Side-chain changes in a minibinder against a polymerase beta nucleotidyltransferase domain

The surface covered by the binder comprised a helix bearing basic and aliphatic side chains, the edge of a neighbouring strand, an acidic loop residue and an asparagine-rich turn. It belonged to a polymerase beta nucleotidyltransferase domain-containing protein from the Bacteroidota/Chlorobiota group. All structures and binding outcomes described here were predicted by computer, and none was measured.

Target sequence: MNEFGITDSHLHIIRSIFKQYQAINKVLIYGSRAKGNYSERSDVDLVICDTTFDRKTIGKILLAINNSDFPYTVDLQIMENIKNKNLQEHIKRVGKEFYTKM

Starting binder sequence: MNDDDYELLAIVKIGNRSYYLYYVDDPDEGPGMVIVFLEIYKEDENGLFLIKTRAARMPKSSLEEYKKKVIKKILQ

This is the structural model for those sequences.
């Protein structure tokens, strides 16, 4: 169980999905699990950095996560698509590394 | 939005949140298959921004029942 309330086995599932997308190099976690004030039912709030995708591809990533053994609901955003200053500042303040391509 | 092949199913607005339900054809998964999206936006002093995306795959024939279920859940 890591600081975000996710086991290593569950982390390997979702990170393996991200690894299938060559354009994904960095994903940050934000929201309650990054702040440490989460519950078991809290969403996993993720943002993909340094690339973008169309809606269909974002949907396919979400569907792959949903069809896996990853037990938490994932909210996925694209950093480049976020134009709201409050959300940008929140992610800068609390965002932590979740996935980095080696 | 730059995706020209999506179809809007519903828009629901409650307070400072807007819920967009739409689909795209996903024929690689079989004839008549679609991906349905629920996008949830919030409005603040800096405008409207996406806070949540959900996706589901289903036959196109299931869209109307799924739409009713999602709208019912939003409105409760």
């Amino acid at each position: 169980m890591n600081e975000f309330g996710i086991t290593d086995s569950h982390l390997h599932i979702i990170r393996s999905i991200f690894k299938q997308y060559q354009a994904i190099n960095k994903v940050l976690i934000y929201g309650s699990r990054a702040k440490g004030n989460y519950s078991e039912r809290s969403d996993v709030d993720l943002v993909i950095c340094d690339t973008t995708f169309d809606r269909k591809t974002i949907g396919k990533i979400l569907l792959a996560i949903n069809n896996s053994d990853f037990p938490y609901t994932v909210d996925l955003q694209i950093m480049e698509n976020i134009k709201n200053k409050n959300l940008q500042e929140h992610i800068k303040r609390v965002g932590k590394e979740f996935y980095t391509k080696m | 939005m730059n995706d020209d092949d999506y179809e809007l199913l519903a828009i629901v607005k409650i307070g400072n949140r807007s819920y967009y339900l739409y689909y795209v054809d996903d024929p690689d998964e079989g004839p008549g298959m679609v991906i349905v999206f629920l996008e949830i936006y919030k409005e603040d002093e800096n405008g409207l921004f996406l806070i949540k995306t959900r996706a589901a795959r289903m036959p196109k024939s299931s869209l109307e029942e799924y739409k009713k279920k999602v709208i019912k859940k939003i409105l409760q």

The 76-residue binder laid its fourth strand alongside the target's strand, while its second and third strands faced the helix. Each mutant was made from the running best, initially the starting design, and compared with it.

The change R54->D was predicted to diminish binding. In the binder's fourth strand, R54 had formed salt bridges with the target's D43 and D75 and packed on T73. Aspartate made no lasting contact, and the binder's K52 also lost its bridge to D43. Placing a negative charge by this acidic patch plausibly carried a cost in this background, and the starting design was retained.

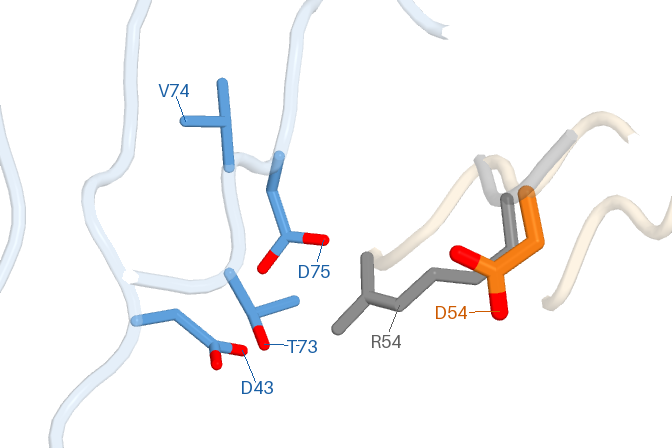
R54->D near target D43, T73, V74 and D75, with the old side chain in gray, the new one in orange and target residues in blue. Dashes in these pictures mark polar contacts in a single prediction; the text counts only contacts that most of the models share.

With M1->L + I35->D + N46->D, predicted binding fell sharply, and the mutant was discarded. The binder's M1 had rested on target R55, I35 in the third strand had packed on target K60 and L63, and the loop residue N46 had grazed target N84, K85 and N86. No reliable complex was obtained from which to read new contacts. A carboxylate beside the target's leucine may have been unfavorable, but the changes could not be separated.

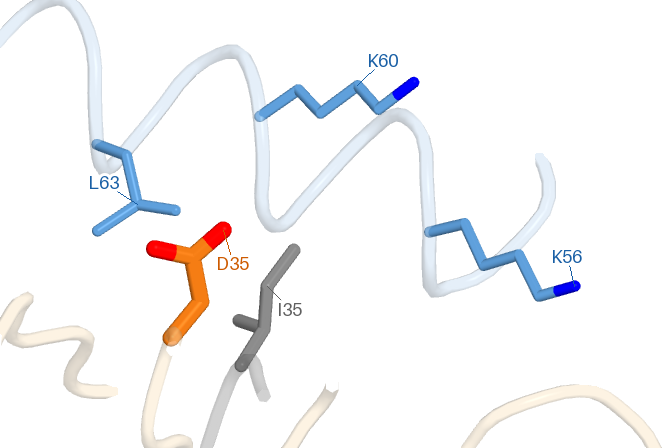
I35->D beside target K56, K60 and L63.

The combination D3->I + D28->Q + E45->L was expected to diminish binding and was not kept. All three positions lay in binder loops. Position 3 lost a marginal contact with target R55, and position 28 remained at the fringe of target K60. Leucine could not replace the hydrogen bond from E45 to target N86, and the binder's D44 lost its bond to N86 as well. Weaker polar contact with this turn was one possible cause.

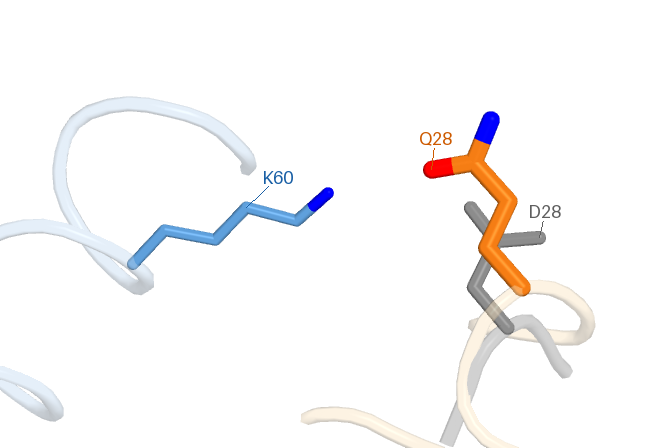
D28->Q near target K60.

On its own, D44->N was predicted to diminish binding greatly. The binder's loop residue D44 had hydrogen-bonded to target N84 and N86, whereas the mutant could not be placed on the target with confidence. Asparagine is close to aspartate in size but is neutral and replaces an acceptor oxygen with a donor group. The result therefore suggested that the target's amides favored a carboxylate here, and D44 stayed.

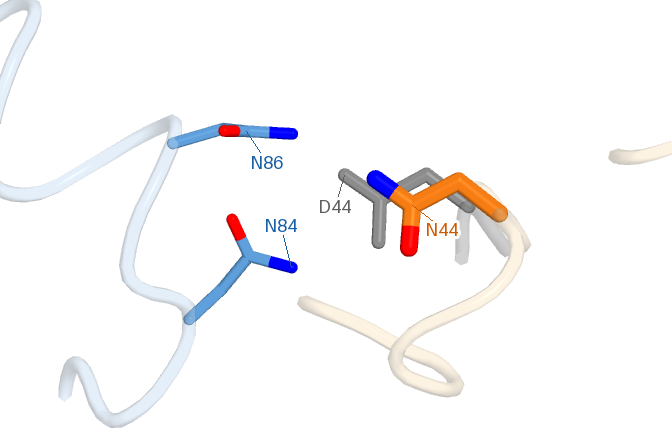
D44->N near target N84 and N86, with the mutant laid onto the earlier design's pose.

A boost in predicted binding followed L50->K, which became the running best. This fourth-strand position kept its backbone hydrogen bond to target Q77, and the long lysine side chain now also packed against that residue. Elsewhere, binder D3 and D28 gained salt bridges to target R55 and K60, respectively, and binder N46 packed on target K85, although binder E39 lost contact with R55. The benefit may thus have been spread across the interface.

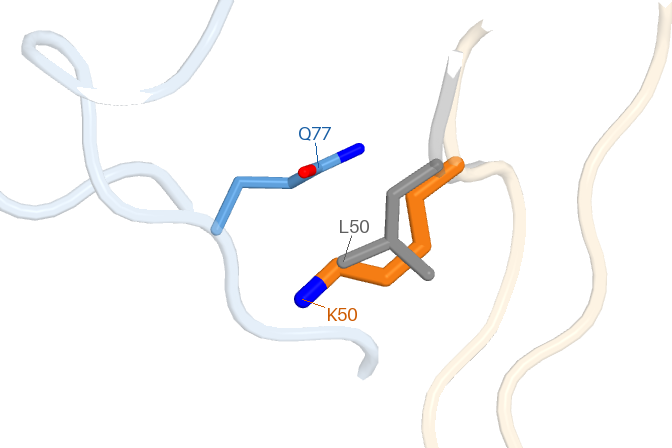
L50->K beside target Q77.

The mutant D4->E + F37->L + K50->G diminished predicted binding and was set aside. The binder's loop position 4 lost a slight contact with target R55. In the third strand, F37 had covered target R55 and G59, but leucine reached only R55. Glycine at 50 retained the backbone bond to target Q77 without the packing. A helical glycine such as G59 leaves room for a broad ring, so the smaller leucine may have contributed, as may the loss of the lysine.

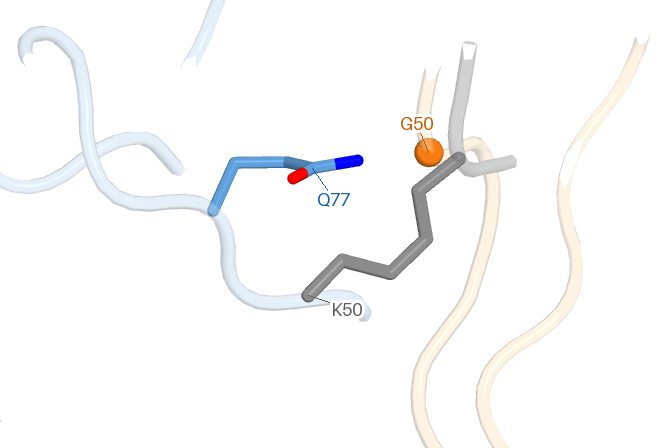
K50->G beside target Q77.

Binding was also predicted to diminish with K50->Q, so lysine was retained. The backbone bond to target Q77 survived, but packing on Q77 disappeared, as did that of binder N46 on target K85. A new salt bridge from binder D26 to target K56 evidently did not compensate. Lysine appeared to suit this site better than glutamine, although the contacts did not establish why.

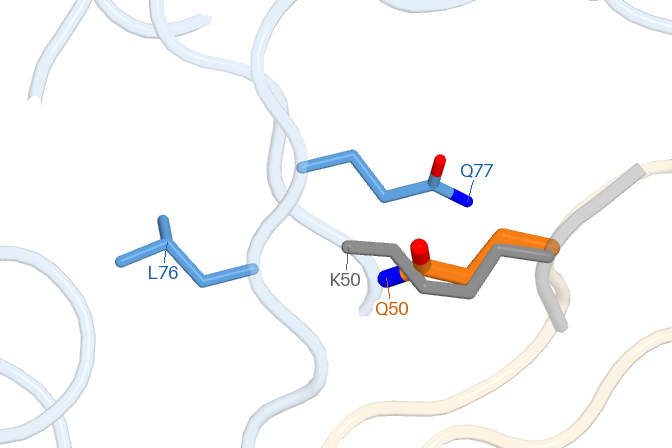
K50->Q beside target L76 and Q77.

For I35->V + E45->T, the prediction was greatly diminished binding, and neither change was kept. Binder I35 had packed on target L63, and binder E45 had hydrogen-bonded to target N86. The mutant yielded no dependable binding arrangement. Both replacements were shorter and might have fallen short of their partners, but the loss could not be assigned to either one.

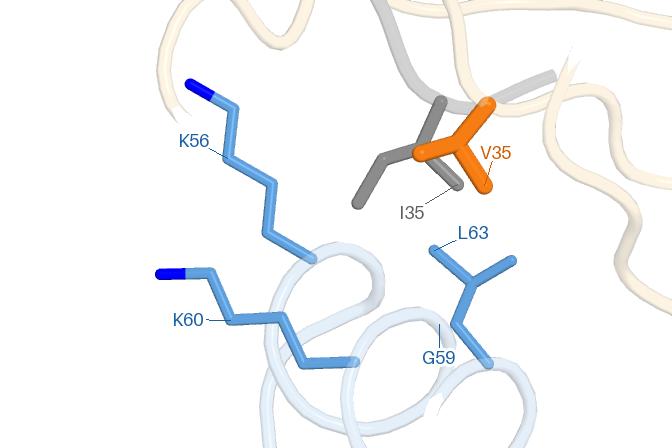
I35->V facing target K56, G59, K60 and L63.

The change D28->E left predicted binding essentially unaltered. Both acids formed a salt bridge from this binder loop to target K60, and the only addition was packing of binder R54 on target T73. A flexible lysine could presumably accommodate either length of side chain. The running best remained the same.

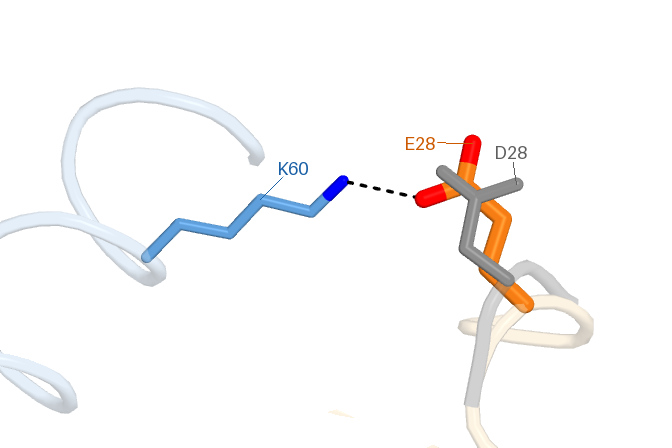
D28->E near target K60.

Little difference in binding was predicted for P27->E + K50->V, which was not adopted. The binder's loop position 27 only brushed target K56 before and after, although the adjacent D28 gained a salt bridge to it. Valine kept the backbone bond to target Q77 and lost the packing. Either that packing was dispensable, with valine helped by its preference for strands, or the added charge in the loop offset its loss.

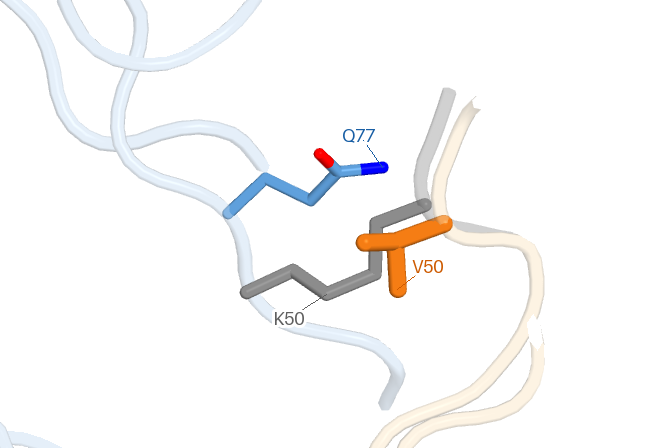
K50->V beside target Q77.

Likewise, Y22->H + L48->S was predicted neither to boost nor to diminish binding appreciably, and the running best stood. In the binder's second strand, histidine preserved the tyrosine's packing on target R55 and added a hydrogen bond, while serine at 48 gave up a faint contact with target N84. Binder E39 replaced D3 as the salt-bridge partner of R55, and binder N46 and K50 lost their packing. The target's arginine appeared to accept either polar ring.

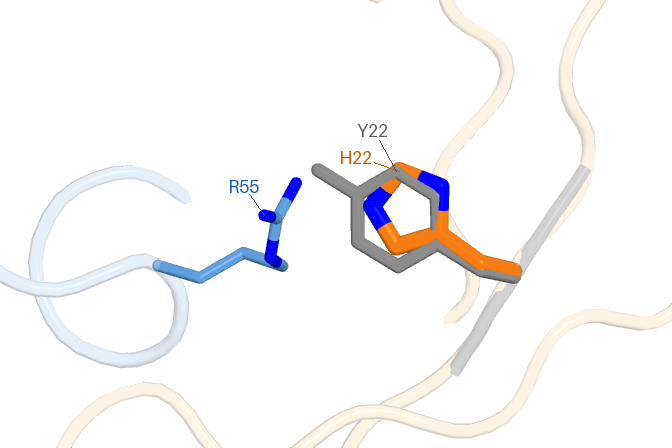
Y22->H beside target R55.

Together, N46->D + L48->P + R57->Q were predicted to boost binding, and all were carried forward. Binder N46 had packed on target K85 and hydrogen-bonded to N86, whereas aspartate bonded to both N86 and its backbone. Binder P48 stayed peripheral to target N84, and Q57 packed on target L63 as the arginine had. In addition, binder T53 gained a backbone bond to target D75, and binder E29 bridged to target K60 as D28 switched to K56. Better hydrogen bonding, a stiffer turn or less positive charge near the basic helix could each have helped.

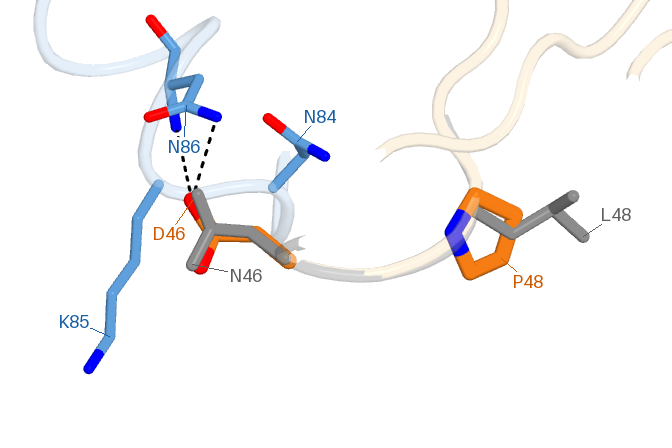
N46->D + L48->P near target N84, K85 and N86.

When R54->D was made in this new background, predicted binding hardly moved, and arginine was kept. The position again lost its links to target D43, D75 and T73, while binder K52 lost contact with D43 and D75 and binder T53 lost its backbone bond. The contacts did not explain this tolerance. The value of the arginine seemed to depend on the rest of the binder.

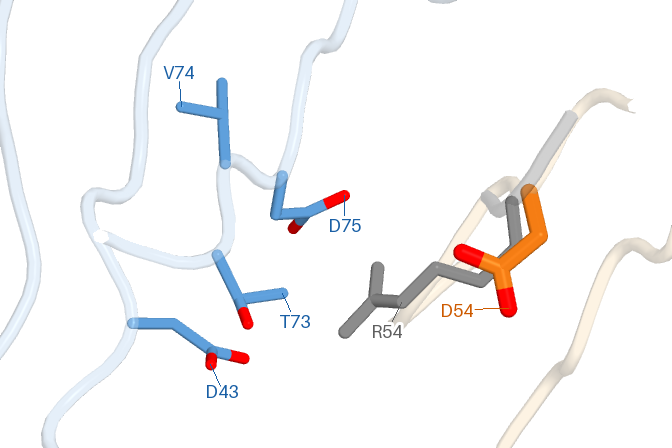
R54->D near target D43, T73, V74 and D75.

The set D28->F + I35->M + A55->G was predicted to diminish binding markedly and was dropped. Binder F28 packed on target K60 instead of bridging to K56, and binder E29 lost its bridge to K60. Methionine at 35 exchanged target G59 for K56 and K60 while still touching L63. In the fourth strand, binder G55 made a backbone bond to target N66 but lacked alanine's packing on L62, and binder F37 came away from target R55. Both poorer charge pairing and poorer nonpolar fit may have been involved.

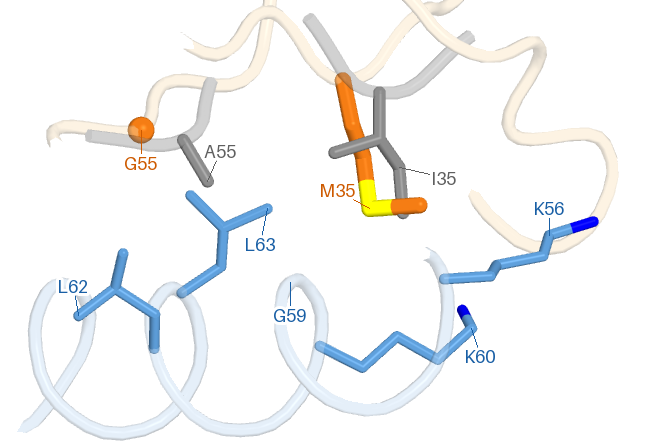
I35->M + A55->G facing target K56, G59, K60, L62 and L63.

Predicted binding was boosted by D28->E + A55->V, which became the running best. The binder's aspartate had bridged to target K56 alone, whereas glutamate reached K60 too. Valine extended the alanine's packing on target L62 to include L63, as suits a branched, strand-favoring side chain against leucines. Since D28->E had been neutral earlier, valine was the likelier contributor, but it was never tested alone and the background had changed.

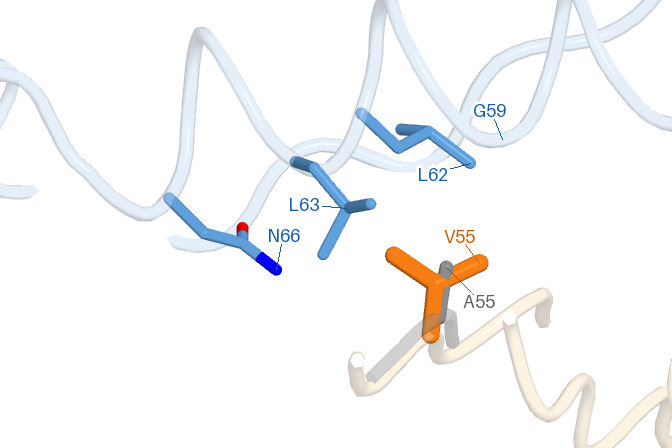
A55->V facing target G59, L62, L63 and N66.

A large drop in binding was predicted for D26->R + K52->E, and the running best was retained. The binder's loop residue D26 had bridged to target K60, but arginine merely skirted K56, K60 and L63. Binder K52 had bridged to target D43 and packed on D75, whereas glutamate brought a like charge close to D43. The salt bridges of binder E29 and R54 also vanished. Each reversal opposed the local charge of the target, so either could have been responsible.

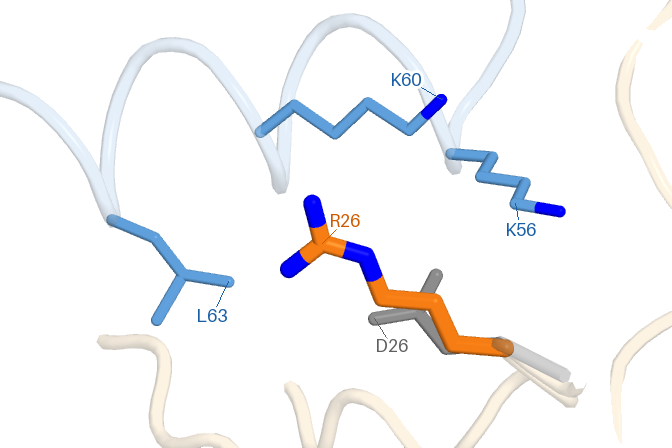
D26->R near target K56, K60 and L63.

The mutant E28->D + E29->D + R54->H was predicted to diminish binding severely and was not kept. Binder E28 had bridged to target K56 and K60, E29 to K60, and R54 to D43 and D75. No trustworthy complex emerged after the changes. Shortening the acids and removing the arginine's charge may have weakened both charged patches at once, although aspartate at 28 and loss of R54 had each been tolerated before.

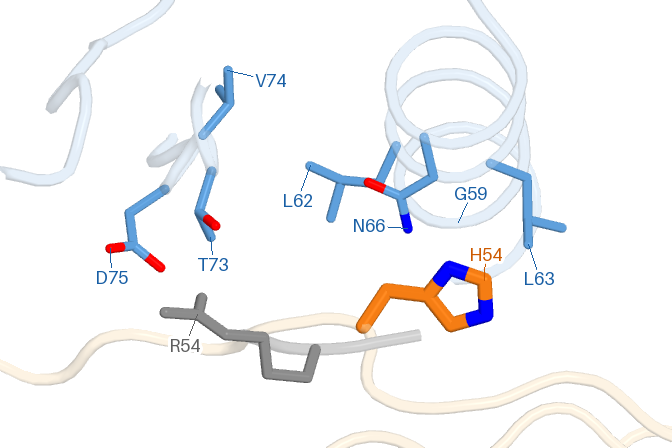
R54->H near target T73, V74 and D75 and helix residues L62, L63 and N66, with the mutant laid onto the earlier design's pose.

The best design overall carried D28->E + N46->D + L48->P + K at position 50 (from L50->K) + A55->V + R57->Q. Its interface was modelled with confidence, and it was predicted to bind far better than the starting design.

Final binder sequence: MNDDDYELLAIVKIGNRSYYLYYVDDPEEGPGMVIVFLEIYKEDEDGPFKIKTRVAQMPKSSLEEYKKKVIKKILQ

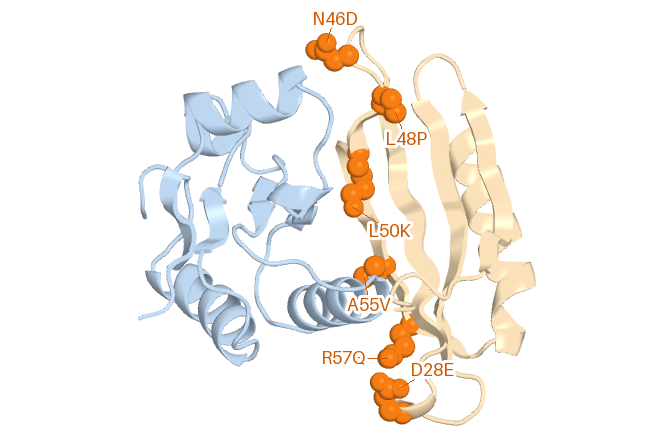
The final complex, with the target in pale blue, the binder in pale orange and the side chains that differ from the start as orange spheres.

Overall, the predictions favored a binder that matched each part of this surface. Against the target's helix, they favored acids at binder positions 26, 28 and 29 for K56 and K60, nonpolar I35, F37 and V55 over G59, L62 and L63, and a polar ring at 22 beside R55. Along the target's strand, they favored backbone bonds from binder positions 50 and 53, lysine over leucine or glutamine at 50, and basic residues at 52 and 54 facing D43 and D75, though R54 was not always needed. At the target's N84 and N86, they favored the acidic binder loop of D44, E45 and D46, with F49 packed on N84 and L87.

The clearest single change to avoid was replacing the carboxylate of binder D44 with an amide. On the weaker evidence of combined changes, the predictions also disfavored reversing the charges at 26 and 52, replacing I35 or E45, and placing glycine at 55.